The target is a bacterial iron-binding zinc finger CDGSH type domain-containing protein.

Target sequence: MTGRAPQPATIEACPNGPLLVRGDVELVDGDGRPIEKRRRTVALCRCGSSAIAPFCDGSHKAIGFVTPS

Starting antibody Fv, with each chain numbered sequentially: VH: QVQLQQSGPRLVRPSQTLSLTCAISGDSDDGVALSPSWIRQSPSRGLEWLGRTYEQLPGSNDYAVSVKSRITVNPDTSRNQFTLQLNSVTPEDTALYYCARWELLPGGFELYYWGQGTLVTVSS VL: QSALTQPASVSGSPGQSITISCTGTSSDVGSGRSVSWYQQHPDKAPKVLLYDVSKRLSGVSSRFSGSKSGNTASLTISGLQAEDQADYHCSSWTVGHQYVFGGGTKLTVL

Modelled complex:
């Protein structure tokens, strides 16, 4: 019977891709309303072209999105 | 690990609807599952992506232009499944059908998990 | 017709190197969009080998390498082995959120 201490949420900036969010994070829209997460780990769009914003749909690959590194 | 298992009929008559189901097992909250998809393969057309749905926004779908007027892909998250319906089939829809899922991998976004394939024949 | 053009077949002897081409347009392979390569053995589903033109998935041998110039991507397999005998498919994203495959290349190891 082991309980784990809470771990900080992490946000990883994937090269040329989304922000990968791990941990118990609440998402809210521009009006402060909750956005449903259907998984604990989610990917958030940076490319501006996702059909399901704020979530990544892979459009970064479809448009050739590039980040500095 | 994640496994995709297909089911559905192997013979469909022309003008009917082809319906297939893909069941997902071994999934976890730690992976980033982006979009379940259907792909088919035939000698004349090779691999052909048909469409995908989105776990995060059910009902929002992308479909291949060639089948857009006849295709529906639906998630069924309560049963860990997703489905394909292709209406008004003809013998040209005879193919080996795969379900697959786009995954965000380290550095990549790919059709990483594939089902076993279902050969569907459209014939009277 | 497939959206991306691959040779129908390629052959080589064990230990040799071969290259499979994948030619598209400025809207897909030539656009900076991701290009991937899949290996498919008989009666098996395709398995991704390379993504983003040249990046290997974990566990894929360094004998497999990828490159792109203009509208043509290339898969090179060095040190051919009998187990490399398979079909190889390229893929690319294109306009309108479409995903397209090449026609496939049957590799025969003599």
């Amino acid at each position: 019977m082991t309980g784990r201490a809470p771990q900080p949420a992490t946000i990883e900036a994937c090269p040329n891709g989304p922000l990968l969010v791990r941990g118990d994070v609440e998402l809210v829209d521009g009006d402060g309303r909750p956005i449903e997460k259907r998984r604990r780990t989610v990917a958030l769009c940076r490319c501006g072209s996702s059909a399901i914003a704020p979530f990544c749909d892979g459009s970064h690959k479809a448009i050739g999105f590039v980040t500095p590194s | 690990q994640v496994q995709l298992q297909q089911s559905g009929p192997r013979l469909v008559r022309p003008s009917q609807t082809l319906s297939l189901t893909c069941a997902i097992s071994g999934d976890s909250d730690d992976g980033v599952a982006l979009s379940p998809s259907w792909i088919r393969q035939s000698p004349s057309r090779g691999l052909e992506w048909l469409g995908r749905t989105y776990e995060q926004l059910p009902g929002s779908n992308d479909y291949a232009v060639s089948v857009k007027s006849r295709i529906t892909v639906n998630p069924d998250t309560s049963r860990n499944q997703f489905t394909l319906q292709l209406n008004s089939v003809t013998p040209e829809d005879t193919a080996l059908y795969y379900c697959a899922r786009w995954e965000l991998l380290p550095g990549g976004f790919e059709l990483y998990y594939w089902g076993q394939g279902t050969l569907v024949t459209v014939s009277s | 017709q497939s959206a991306l053009t691959q040779p129908a077949s390629v052959s080589g002897s064990p230990g040799q190197s071969i290259t499979i081409s994948c030619t598209g347009t400025s809207s897909d392979v030539g656009s900076g969009r991701s290009v991937s390569w899949y290996q498919q053995h008989p009666d098996k589903a395709p398995k991704v080998l390379l993504y983003d033109v040249s990046k290997r998935l974990s566990g894929v041998s360094s004998r497999f390498s990828g490159s792109k110039s203009g509208n043509t991507a290339s898969l090179t397999i060095s040190g051919l082995q009998a187990e490399d005998q398979a079909d190889y498919h390229c893929s690319s994203w294109t306009v309108g959120h479409q995903y397209v495959f090449g026609g496939g290349t049957k590799l025969t190891v003599l």

All structures here, and all verdicts on whether binding strengthens, weakens or holds, are computed rather than measured.

## Variant 1: heavy 109

Problem: With the starting design as the reference, what does heavy F109→Y in CDR-H3 do?

Solution: Predicted affinity holds about steady, and the mutation is not kept. Either ring rests against target D57, G58 and K61, so the added hydroxyl appears to offer little.

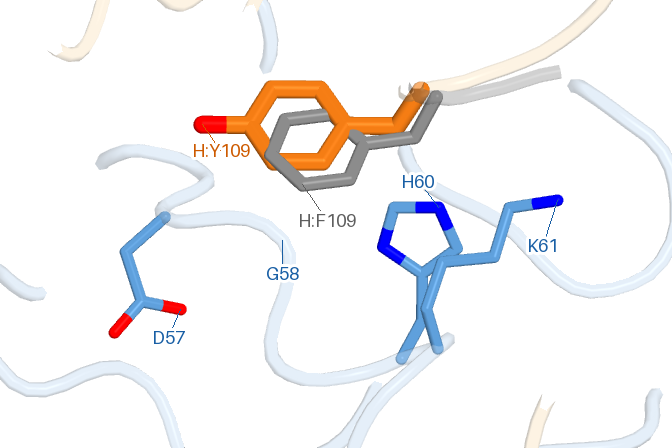
Heavy F109→Y, with the old side chain in gray, the new one in orange, and target D57, G58, H60 and K61 in blue. Here and below, any dashes link polar atoms that lie close in one sampled model; the discussion ignores those that don't recur across predictions.

## Variant 2: light 34

Problem: How does light S34→R in CDR-L1 fare?

Solution: Computed binding is about the same, so the reference stands. Arginine keeps serine's packing and backbone hydrogen bond with target K61 and adds a hydrogen bond to the backbone of target F65. It also brings positive charge near that lysine, which may offset the gain.

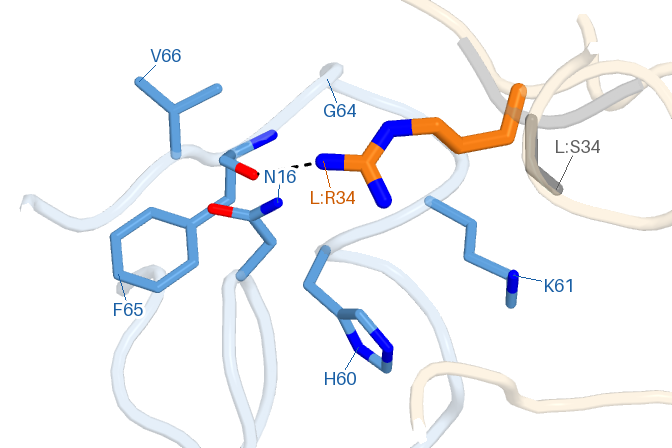
Light S34→R with target H60, K61, G64 and F65.

## Variant 3: both CDR3 loops

Problem: What happens with heavy L104→V plus light W93→D?

Solution: Predicted affinity falls, and the pair is dropped. In the reference, the leucine lies against target P18 and the tryptophan against target K61 and A62. The variant cannot be placed reliably on the target, so lost nonpolar packing at either site is only a possible cause.

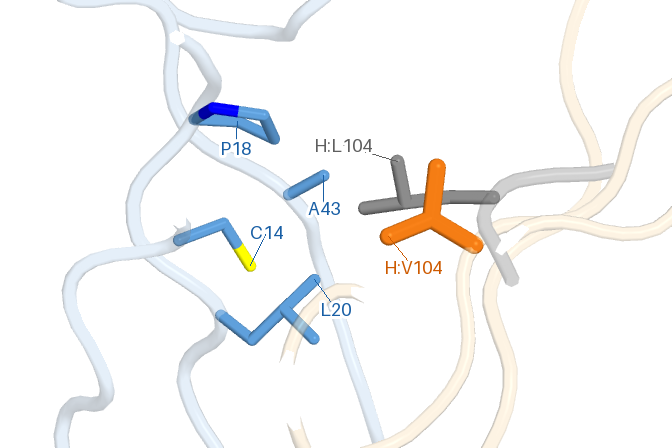
Heavy L104→V with target C14, P18, L20 and A43.

## Variant 4: heavy 36 and 60, light 33

Problem: What comes of combining heavy P36→W in CDR-H1, heavy S60→A in CDR-H2 and light R33→N in CDR-L1?

Solution: The variant is comparable by the score and is not adopted. Heavy 36 makes no lasting contact either way, and heavy 60 only grazes the target. Light N33 keeps the hydrogen bond to the backbone of target A62 but loses arginine's packing on A62 and I63. Contacts elsewhere come and go with no clear net effect.

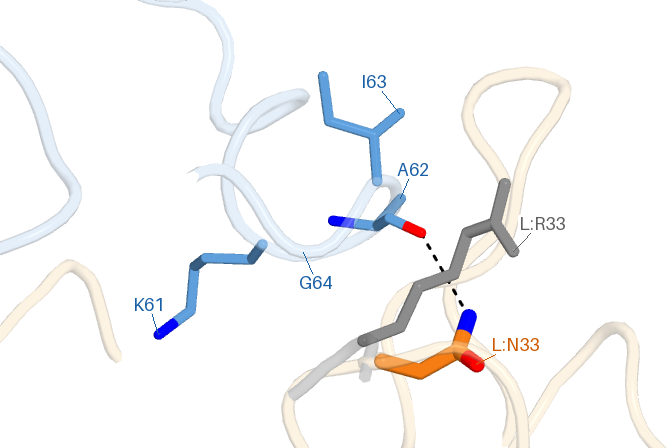
Light R33→N with target K61, A62, I63 and G64.

## Variant 5: three aromatics

Problem: How does the design respond to heavy V32→F and A33→W in CDR-H1, with heavy R52→Y in CDR-H2?

Solution: It becomes a poorer predicted binder, so the reference stays. There, the valine touches target T41, the alanine brushes target R39, and the arginine hydrogen-bonds to the backbone of target D57. The new rings may crowd the interface or remove that bond, but the modelled complex is too uncertain to tell.

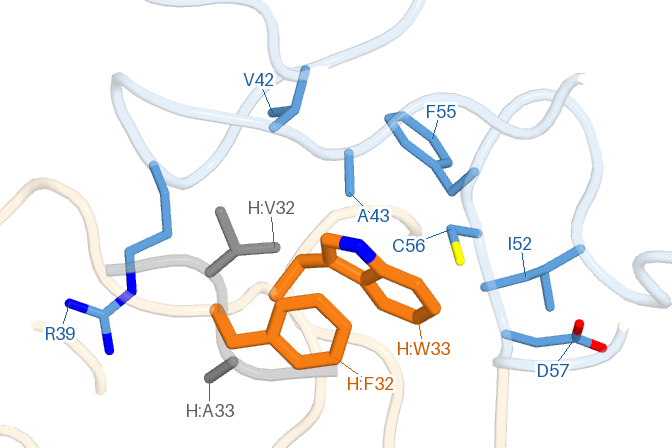
Heavy V32→F and A33→W with target R39, V42, A43, F55 and D57.

## Variant 6: heavy 58, light 93

Problem: What about heavy P58→Y in CDR-H2 with light W93→Q in CDR-L3?

Solution: Computed binding goes down, and neither is kept. The proline had packed against target R38 and the tryptophan against target K61 and A62; the new contacts are unresolved. Both polar replacements of light W93 accompany a decline, hinting that its ring matters here, though neither is tested alone.

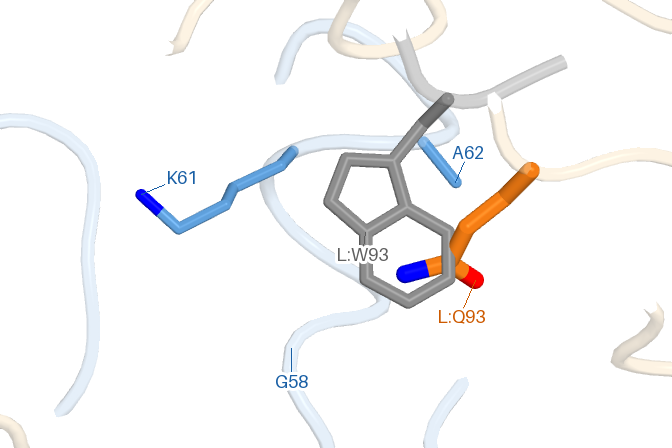
Light W93→Q with target G58, K61 and A62.

## Variant 7: heavy 30 and 55

Problem: What follows from heavy D30→S in CDR-H1 and heavy E55→R in CDR-H2?

Solution: The pair is inferior by the score and is discarded. The original acids form salt bridges with target R40 and R39, respectively. No dependable structure emerges, but neutralizing one charge and reversing the other plausibly suits this basic stretch poorly.

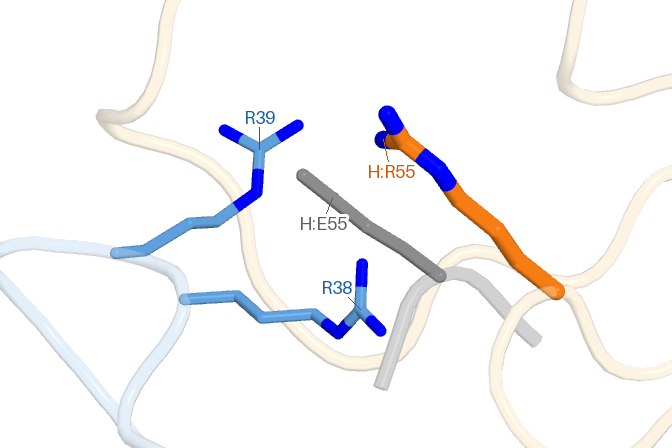
Heavy E55→R with target R38 and R39.

## Variant 8: heavy 28

Problem: How does heavy S28→Q in CDR-H1 compare?

Solution: Predicted affinity is essentially unchanged, and serine stays. Both residues make a backbone hydrogen bond to target R39, which probably depends little on the side chain.

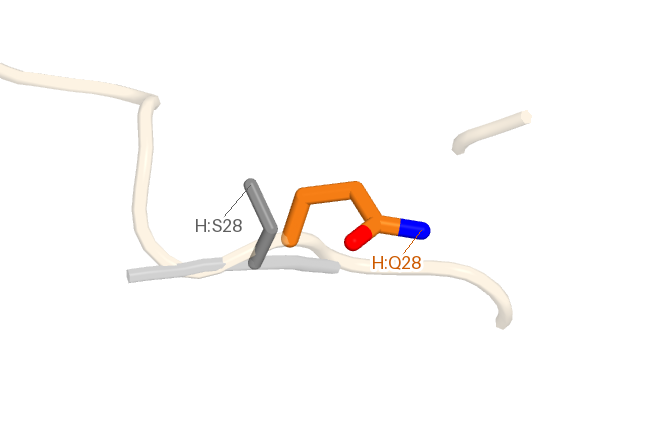
Heavy S28→Q, with no target residue near enough to draw.

## Variant 9: light 33 and 96

Problem: What does light R33→N do alongside light G96→S in CDR-L3?

Solution: Computed binding stays about level, leaving the reference in place. Asparagine again keeps the bond to the backbone of target A62 while shedding packing, and light 96 has no stable contact before or after. Heavy E110 gains a salt bridge to target K61, without an evident overall benefit.

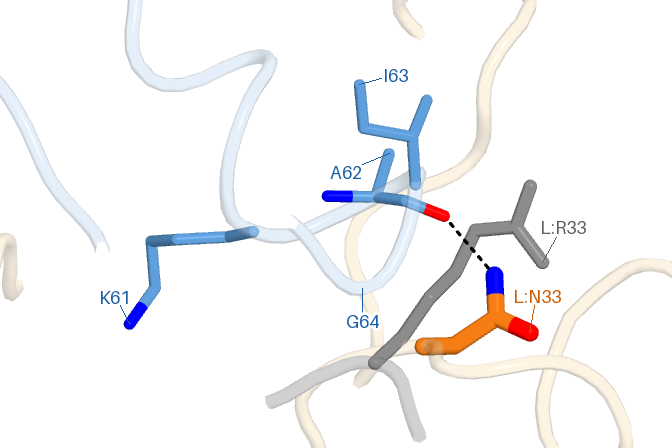
Light R33→N beside target K61, A62, I63 and G64.

## Variant 10: heavy 108, light 52

Problem: Where do heavy G108→R in CDR-H3 and light D52→G in CDR-L2 lead?

Solution: Predicted affinity falls, so both are set aside. In the reference, heavy G108 skims target K61 and light D52 forms a salt bridge with it. The variant's geometry is uncertain, but removing an acid and adding a base near that lysine is likely unfavorable.

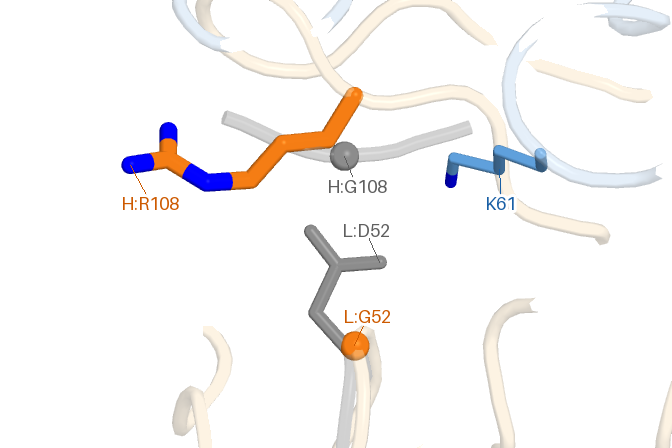
Light D52→G and heavy G108→R with target K61.

## Variant 11: heavy 108, light 96

Problem: And if heavy G108→D is paired with light G96→S?

Solution: Predicted affinity rises, and this variant becomes the reference. Where glycine hardly reached target K61, aspartate packs against it and forms a salt bridge. Light S96 still has no lasting contact. Elsewhere, heavy L104 picks up target L20, and light S34 loses its backbone bond to target K61. Charge pairing is a plausible explanation, although the aspartate is not tested alone.

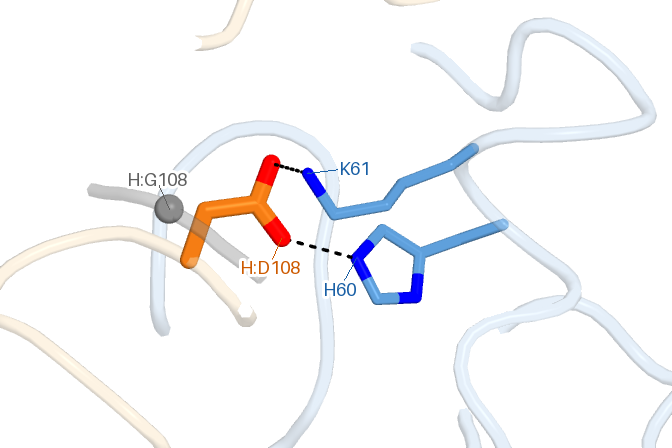
Heavy G108→D with target H60 and K61.

## Variant 12: heavy 54

Problem: What is the effect of heavy Y54→F in CDR-H2?

Solution: The two are similar predicted binders, and tyrosine remains. Each sits against target I52 and D57, suggesting that the ring does the work and the hydroxyl is dispensable.

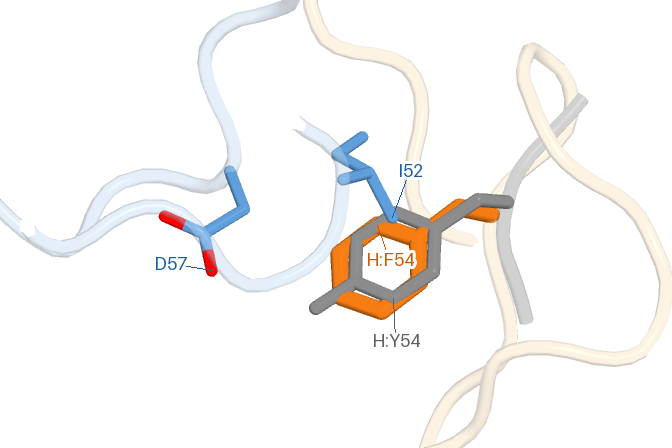
Heavy Y54→F with target I52 and D57.

## Variant 13: heavy 29, 55 and 56

Problem: How do heavy D29→P in CDR-H1 and heavy E55→D and Q56→E in CDR-H2 fare together?

Solution: Computed binding goes down, and none is retained. Proline, which has no backbone NH, loses aspartate's packing and backbone hydrogen bond with target R40, while neighboring heavy S28 loses its bond to target R39. Heavy D55 preserves the salt bridge to target R39, and heavy E56 keeps target F55 but lets go of R38. A looser hold on this arginine stretch may explain the decline, with no single mutation to blame.

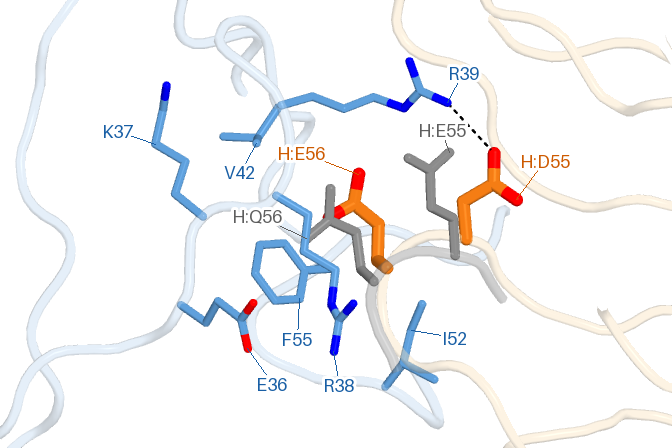
Heavy E55→D and Q56→E with target R38, R39, I52 and F55.

## Variant 14: heavy 31 and 56, light 99

Problem: What results from heavy G31→A in CDR-H1, heavy Q56→D in CDR-H2 and light Y99→L in CDR-L3?

Solution: The variant is superior by the score, and all three mutations join the reference. Heavy A31 makes a backbone hydrogen bond to target R39, which glycine only brushed. Nearby, heavy D30 gains a salt bridge to target R22, and heavy V32 gains packing on target V42 and A43. Light 99 has no steady contact in either form.

As in the previous variant, heavy 56 keeps target F55 but loses R38, and heavy 29 loses its backbone bond to target R40, so those losses need not be decisive. A better-seated CDR-H1 may outweigh them, but the credit belongs to the set.

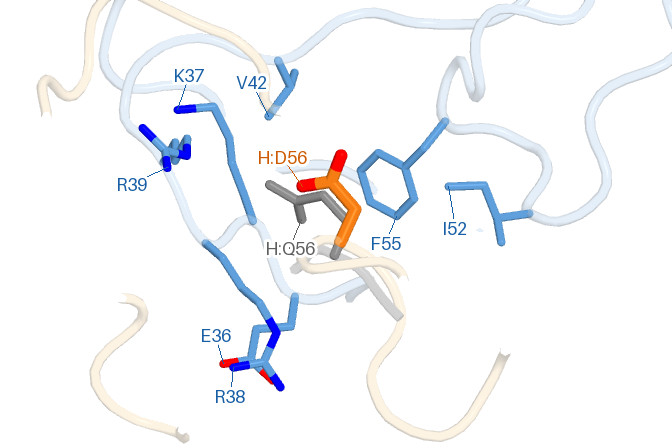
Heavy Q56→D with target R38, R39, I52 and F55.

## Variant 15: heavy 34

Problem: What does heavy L34→A in CDR-H1 bring?

Solution: Computed binding goes up, making this the reference. Leucine only skimmed target C56, D57 and G58, and alanine only skims target R39, so the effect looks indirect. Heavy V32 gains packing on target L20 and a backbone-to-backbone hydrogen bond with target A43, both strand residues, while heavy D56 forms a salt bridge with target R39. Heavy D27, S28 and D29 give up contacts with target R39 or R40. The smaller side chain may let the loops settle differently.

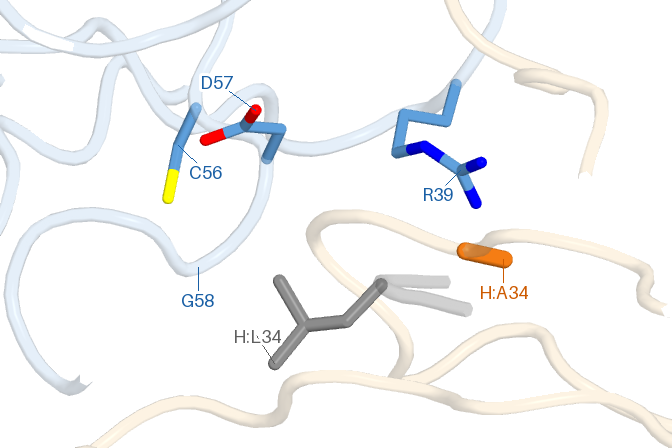
Heavy L34→A with target R39, C56, D57 and G58.

## Variant 16: heavy 31 and 108, light 33

Problem: What happens with heavy A31→G, heavy D108→G and light R33→N?

Solution: Predicted affinity falls sharply, and the reference is unchanged. Heavy A31 has only glancing contacts by now, but heavy D108 hydrogen-bonds to target H60 and forms a salt bridge with target K61. Light R33 now bonds to the backbones of target N16 and K61, so the earlier tolerance of asparagine may no longer apply. With no trustworthy structure for the variant, the loss cannot be divided among the mutations.

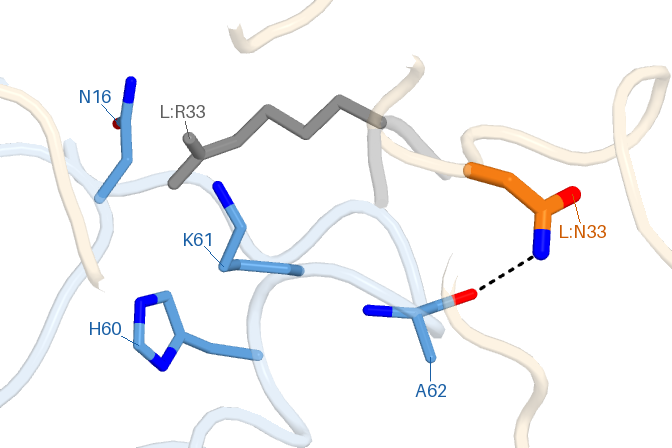
Light R33→N with target N16, H60, K61 and A62.

## What the predictions favor

Variant 15 is the best design overall, a far better predicted binder than the start. It carries heavy G31→A, L34→A, Q56→D and G108→D, plus light G96→S and Y99→L.

Final sequence: VH: QVQLQQSGPRLVRPSQTLSLTCAISGDSDDAVAASPSWIRQSPSRGLEWLGRTYEDLPGSNDYAVSVKSRITVNPDTSRNQFTLQLNSVTPEDTALYYCARWELLPGDFELYYWGQGTLVTVSS VL: QSALTQPASVSGSPGQSITISCTGTSSDVGSGRSVSWYQQHPDKAPKVLLYDVSKRLSGVSSRFSGSKSGNTASLTISGLQAEDQADYHCSSWTVSHQLVFGGGTKLTVL

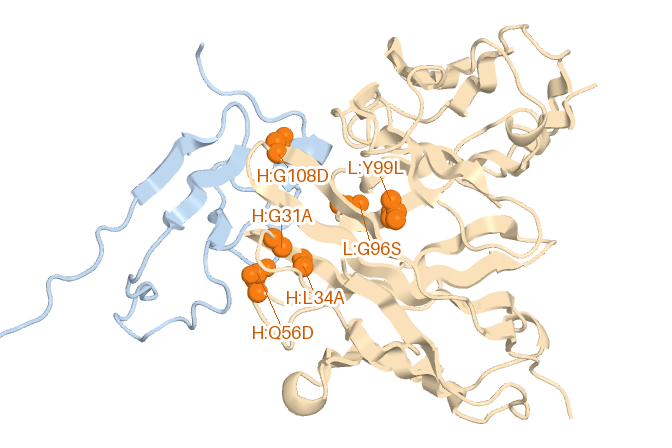
The final complex, with the target in pale blue, the binder in pale orange and side chains that differ from the start as orange spheres.

The predictions favor acids facing the target's basic sites. In the confidently modelled final complex, heavy D108, heavy E110 and light D52 surround K61 on the target's helix, while heavy E55 and D56 pair with R39 in a target loop. Heavy R52 supplies the opposite charge for target D57.

They also favor compact side chains in CDR-H1: alanine at heavy 34, and valine at heavy 32 against target L20, T41 and A43. Heavy 54 takes either tyrosine or phenylalanine, joining heavy L57 against target I52.

The changes to avoid, all inferred from combined mutations, are trading acids for neutral residues while adding arginine near target R39 or K61, bulky rings at heavy 32 and 33, proline at heavy 29, polar replacements for light W93, and removing heavy D108 together with light R33.